# Substitutions in a minibinder directed at Cmr5

The surface covered by the binder was a largely helical face of Cmr5, a CRISPR type III-B/RAMP module-associated protein from a Euryarchaeota archaeon, where nonpolar side chains lay among polar and charged ones. The starting design, an 85-residue minibinder, met this face with its first two helices. Every structure and binding outcome described here was computed, and none was measured.

Target sequence: MGTTSKAIEMIDEVKKIMKIIDGNKDINKDIEESVLARIRSFPSMLQSSGLAPSLAYLLSKSDNNSYEKLWRGEKPSGKKKEELGYTIYLYVVVKFIKNEFGYEVEKWEDLIKFLREMDESKENSGVIHQFLLEFLTEFKKIGEATLEG

Starting binder sequence: MSDDKEEIKSKLIKLFLDLLEILMKIKKNGDDEEDIEELESLLEDFEEILKSMDSGDGQDVSYAYEFYEAAANSVKKYKEKIKAK

Each mutant was built on the best design so far, the running best, and compared with it. All substitutions were in the binder.

## 1. L17S

Leu17, in the binder's first helix, packed against the target's Leu115 and Arg116. The model suggested that L17S left affinity lower than before, and it was not kept. No reliable bound arrangement emerged. Serine was probably too small and polar to cover the target's leucine and the aliphatic stem of its arginine.

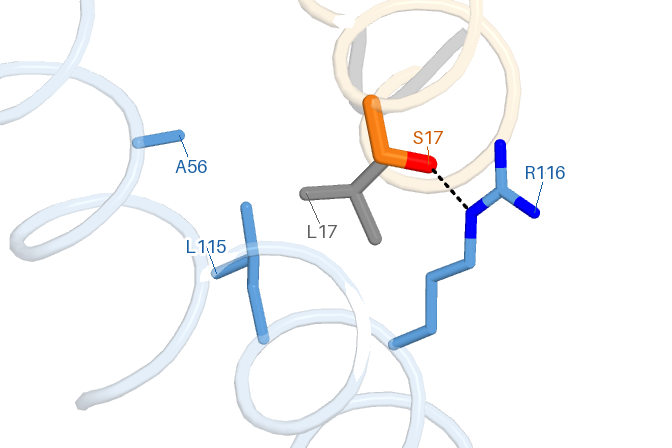
L17S is shown beside the target's Ala56, Leu115 and Arg116, with the old side chain gray, the new one orange and target residues blue. In every panel, a dashed line is a polar contact in that particular model; the text follows the consensus of the predictions, so the two can differ.

## 2. K5A/L43T

Lys5, in the first helix, had no steady target contact, while Leu43, in the second, rested on the target's Ser60. The mutant's affinity was estimated to be higher, and it became the running best. Neither Ala5 nor Thr43 touched the target consistently, so the contacts did not explain the gain.

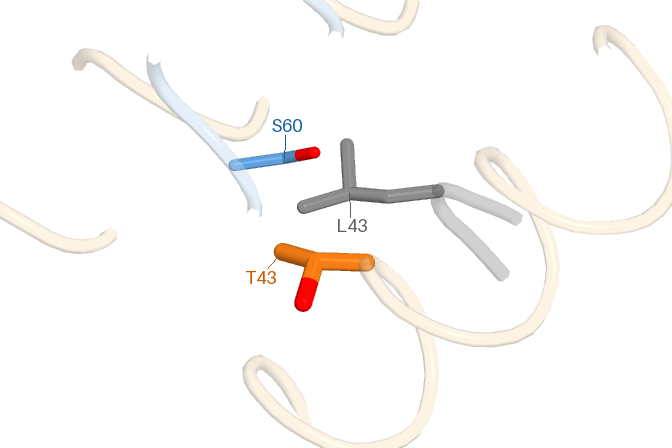
L43T is shown with the target's Ser60.

## 3. L17D

Besides packing on the target's Leu115 and Arg116, Leu17 now made a backbone hydrogen bond to that arginine. Computational scoring placed L17D far below the running best, which stood. The binder could not be positioned with confidence. Burying a carboxylate likely cost more than any attraction to the target's Arg116 could repay.

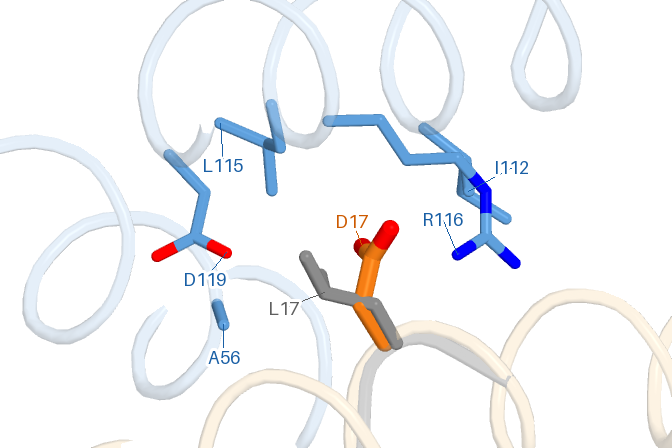
L17D is overlaid on the earlier design's pose, near the target's Leu115, Arg116 and Asp119.

## 4. F16L/E21L

In the first helix, Phe16 lay against the target's Ala56 and Ser60, and Glu21 formed a salt bridge with its Arg116. The prediction was that F16L/E21L might well bind far less tightly, and it was discarded. The model found no convincing complex. Loss of the ring, loss of the charge or both could have been responsible.

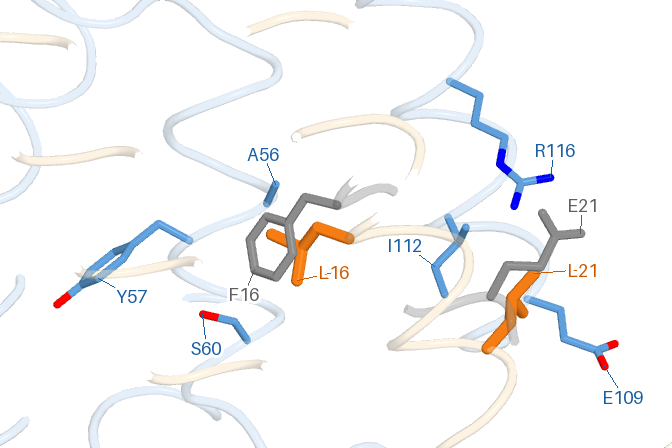
F16L/E21L is shown with the target's Ala56, Ser60, Ile112 and Arg116.

## 5. E47F

Glu47, in the second helix, packed on the target's Tyr57, hydrogen-bonded to its Ser60 and paired with its Lys61. The model suggested that E47F left affinity much higher than before, making it the new running best.

Phe47 packed against the target's Met45, Ser49 and Tyr57. Along the first helix, Leu20 gained contact with the target's Leu59 and Ile112, and Leu23 with its Ser60, although Met24 left its Glu109. Covering the methionine and tyrosine with a nonpolar ring was probably worth more than the polar bonds surrendered, which had to compete with water.

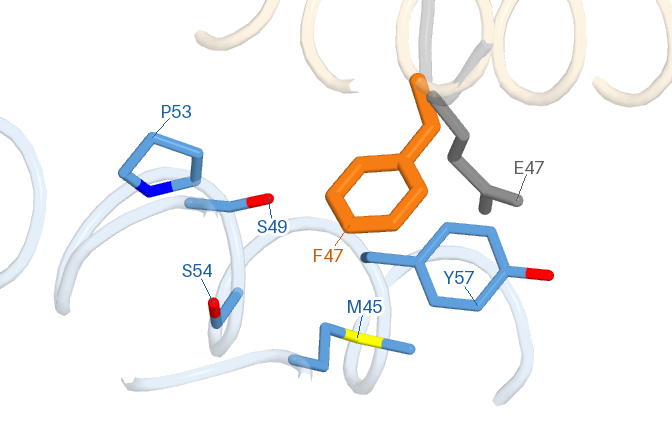
E47F is shown with the target's Met45, Ser49 and Tyr57, the old binder overlaid on the new pose.

## 6. F16Y/F47V

Phe16 touched the target's Ala56, and Phe47 spanned its Met45, Ser49 and Tyr57. Affinity was estimated to be lower for F16Y/F47V, so both phenylalanines stayed.

Tyr16 kept the alanine contact, but Val47 reached only the target's Tyr57. The binder also lost hydrogen bonds from Lys27 to the target's Ser62 backbone and from Glu44 to its Tyr57. Valine's shorter reach was a plausible cause, though the added hydroxyl at position 16 may have contributed.

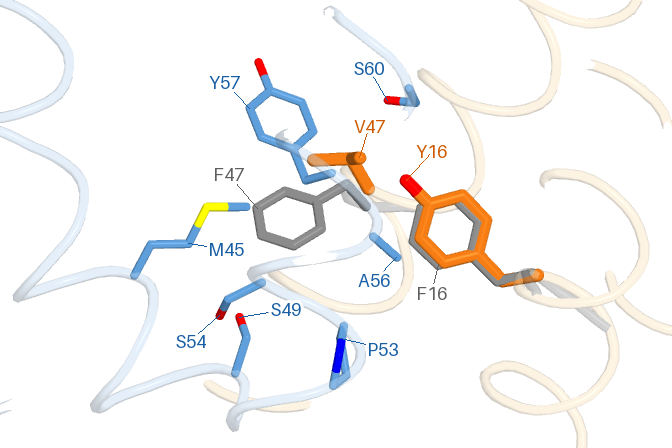
F16Y/F47V is shown with the target's Met45, Ser49, Ala56 and Tyr57.

## 7. E21R

Glu21 packed on the target's Ile112 and paired with its Arg116. Computational scoring put E21R far below the running best, and it was dropped.

Arg21 formed a salt bridge with the target's Glu109 but brought positive charge close to its Arg116. The binder's Lys14 lost its bridge to the target's Asp119, and Leu20 and Leu23 lost packing. Repulsion between the arginines may have unsettled the first helix.

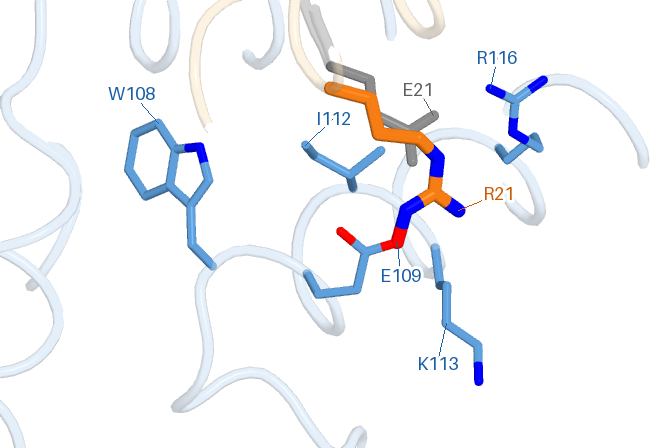
E21R is shown with the target's Glu109, Ile112 and Arg116.

## 8. E21A/T43L

Glu21 contacted the target's Ile112 and Arg116, while Thr43 by now rested on its Ser60. By prediction, E21A/T43L might well bind about as tightly as the running best, which was retained.

Ala21 only grazed the target's Trp108, Ile112 and Arg116, and Leu43 scarcely met its Ser60. Unless the substitutions offset each other, the Glu21 salt bridge was dispensable, suggesting that E21R had suffered mainly from the charge or bulk it introduced.

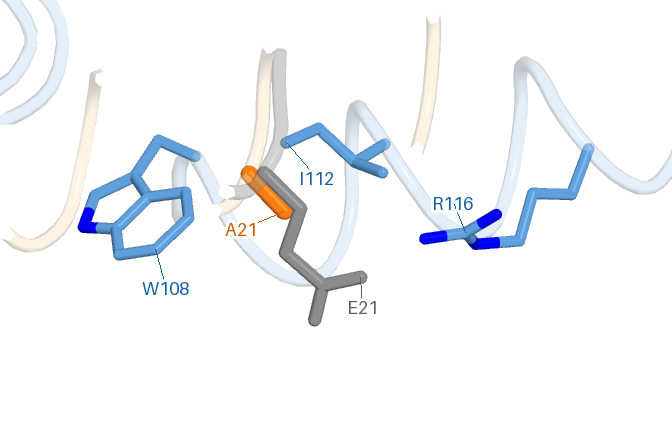
E21A is shown with the target's Trp108, Ile112 and Arg116.

## 9. L17E/E21Y

Leu17 lay on the target's Leu115 and Arg116, and Glu21 engaged its Ile112 and Arg116. The model suggested that L17E/E21Y left affinity far lower, and it went no further. No dependable binding geometry was obtained. This fitted the earlier results with polar residues at position 17, although the bulky Tyr21 could have shared the blame.

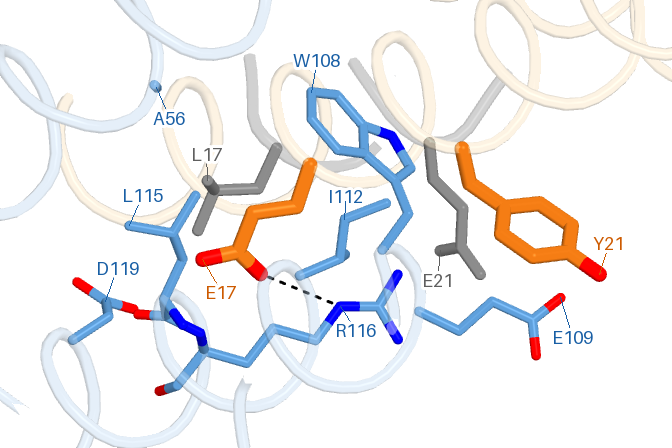
L17E/E21Y is shown with the target's Ile112, Leu115, Arg116 and Asp119.

## 10. T43R/L50F

In the second helix, Thr43 packed on the target's Ser60, and Leu50 brushed its Pro53. The mutant's affinity was estimated to be far lower, and the running best was unchanged. Its placement on the target was uncertain. Both side chains had grown, so crowding was possible, but neither could be singled out.

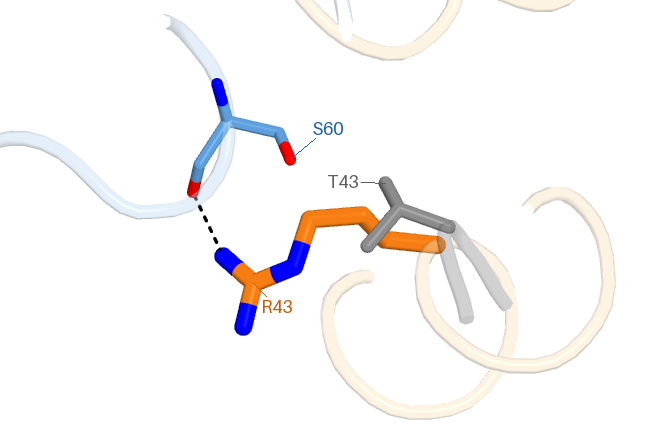
T43R is shown with the target's Ser60.

## 11. F16H/L50K

Phe16 rested on the target's Ala56, while Leu50 made only glancing contact with its Pro53. Computational scoring placed F16H/L50K well below the running best, and it was set aside.

His16 kept the alanine contact and hydrogen-bonded to the target's Ser60, and Lys50 packed on its Pro53. Despite gains elsewhere, the binder's Leu20, Leu23 and Met24 lost contact with the target's Ile112, Ser60 and Leu59, respectively. The new interactions apparently failed to make up for that packing.

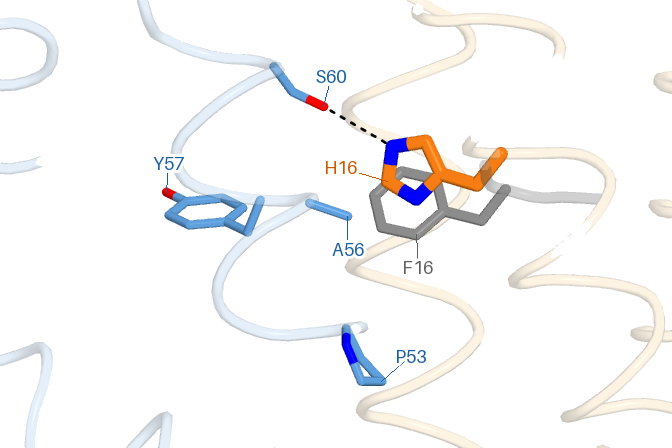
F16H is shown with the target's Pro53, Ala56, Tyr57 and Ser60.

## 12. L20E/M24Y

Leu20 sat among the target's Ala56, Leu59, Ser60 and Ile112. One turn along, Met24 packed on the target's Leu59, Asn64 and Trp108, with a backbone hydrogen bond to the asparagine. The prediction was that L20E/M24Y might well bind much less tightly, and it was not adopted.

Glu20 retained only the target's Leu59. Tyr24 left that leucine, packed on the target's Asn64, Trp108 and Glu109, and hydrogen-bonded to its Glu68. A charge in the mostly nonpolar site at position 20 was a likely liability, though it was not tested alone.

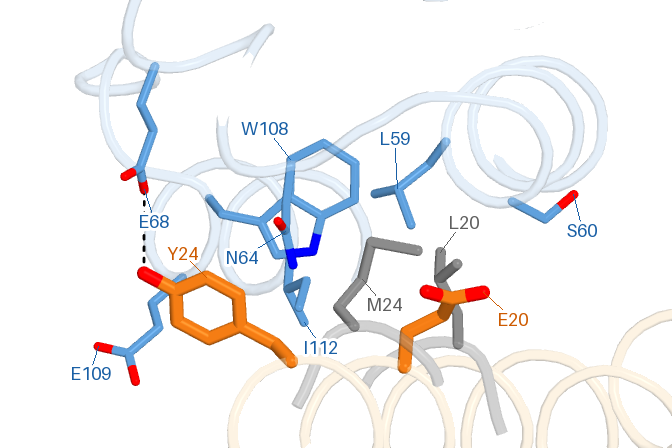
L20E/M24Y is shown with the target's Leu59, Asn64, Glu68, Trp108 and Ile112.

## 13. I13N/D18W

In the first helix, Ile13 packed on the target's Pro53 and Asp119, and Asp18 paired with its Arg116. The model suggested that I13N/D18W left affinity much lower, so it was rejected. Both replacements made only faint contact with those partners, and the binder's Phe47 lost the target's Ser49. Giving up nonpolar packing and a salt bridge together probably accounted for the decline.

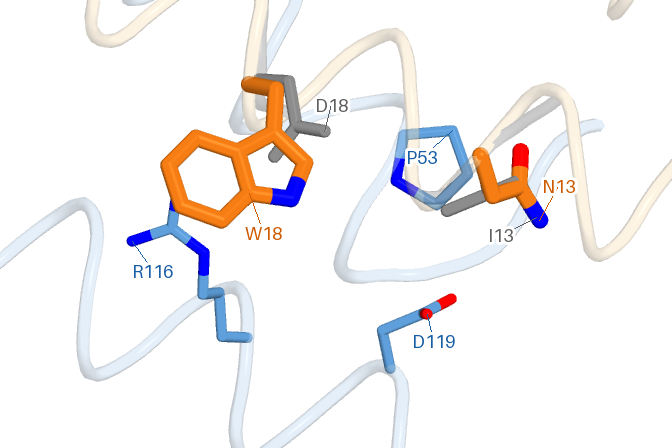
I13N/D18W is shown with the target's Pro53, Arg116 and Asp119.

## 14. L20I/K28D

Leu20 contacted the target's Ala56, Leu59, Ser60 and Ile112. Farther along the same helix, Lys28 lay on the target's Trp108 and paired with its Glu109. Affinity was estimated to be higher for L20I/K28D, which became the running best.

Ile20 kept its partners except the target's Ile112. Asp28 still packed on the target's Trp108 and hydrogen-bonded to it and to Asn64, despite the like charge of the target's Glu109 nearby. The binder's Phe16 gained the target's Pro53 and Tyr57, and Lys14 gained a bridge to its Glu120. These additions may have outweighed the losses, but neither substitution could be credited separately.

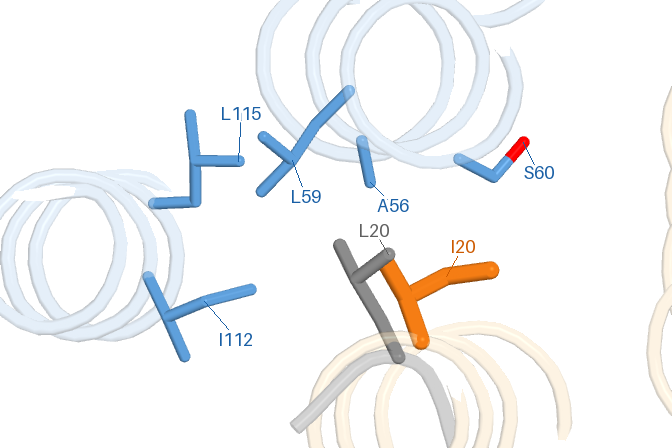
L20I is shown with the target's Ala56, Leu59, Ser60 and Ile112.

## 15. L39I/F67M

Neither Leu39, in the second helix, nor Phe67, in the third, touched the target steadily. Computational scoring placed L39I/F67M below the running best, and it was not carried forward.

The new residues also made no steady contact. The binder's Lys27 moved its hydrogen bond from the target's Ser60 backbone to that of Ser62, and Thr43 lost the target's Tyr57. Altered packing within the binder may have shifted its interface helices.

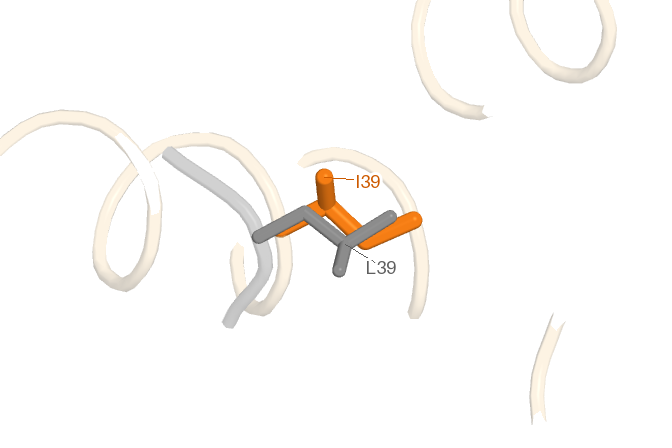
L39I is shown with no target residue close enough to be drawn.

## 16. F16H/E21A

Phe16 now packed on the target's Pro53, Ala56 and Tyr57, while Glu21 still met its Ile112 and Arg116. By prediction, F16H/E21A might well bind far less tightly, and the running best stood.

His16 only skimmed the target's Ala56, Ala21 made marginal contacts, and the binder's Lys14 lost its bridge to the target's Glu120. Because E21A had been tolerated alongside T43L, the smaller, more polar ring at position 16 was the likelier cause.

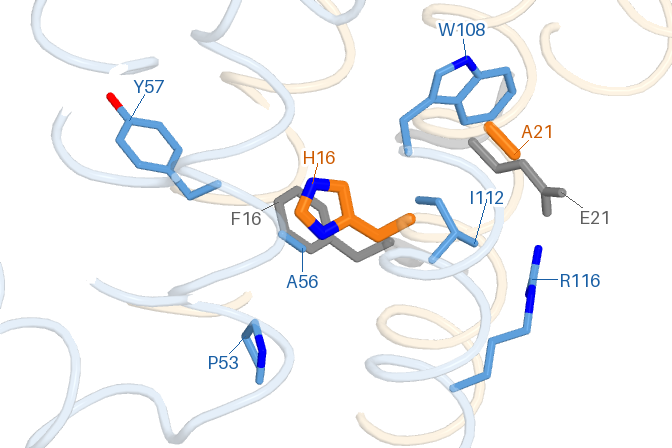
F16H/E21A is shown with the target's Pro53, Ala56, Tyr57, Ile112 and Arg116.

## The final design and the target's preferences

The best design overall was mutant 14, carrying K5A/L20I/K28D/L43T/E47F. Its interface was modelled with confidence, and its predicted binding was far stronger than that of the starting design.

Final binder sequence: MSDDAEEIKSKLIKLFLDLIEILMKIKDNGDDEEDIEELESLTEDFFEILKSMDSGDGQDVSYAYEFYEAAANSVKKYKEKIKAK

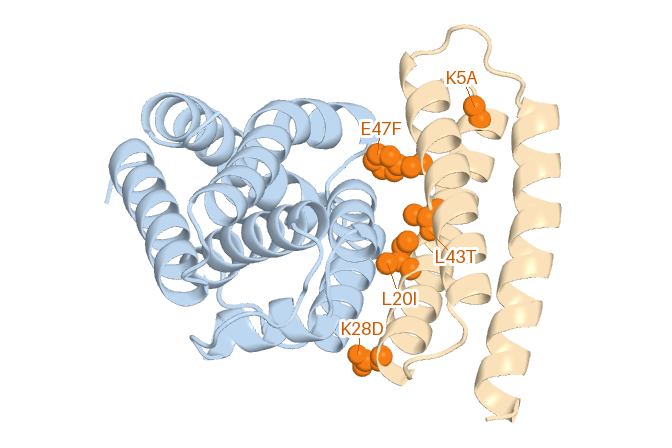
The whole final complex is shown with the target pale blue, the binder pale orange and the side chains that differ from the start as orange spheres.

The predictions favored nonpolar packing from both interface helices. The clearest evidence came from single substitutions, which supported phenylalanine at binder position 47, over the target's Met45 and Tyr57, and leucine at 17, against its Leu115 and Arg116. Paired substitutions were consistent with keeping Ile13 and Phe16 near the target's Pro53, and isoleucine or leucine at 20 and Met24 near its Leu59.

Around this core, the favored design paired Lys14 with the target's Asp119 and Glu120, placed Asp18 and Glu21 by its Arg116, and hydrogen-bonded Asp28 to its Asn64 and Trp108. The bridge from Glu21 appeared optional. The predictions argued against polar or acidic residues at binder position 17 and arginine at 21. Less directly, they disfavored charge at 20, histidine at 16, a small side chain at 47, enlarging 43 and 50 together, and altering Leu39 and Phe67 away from the interface.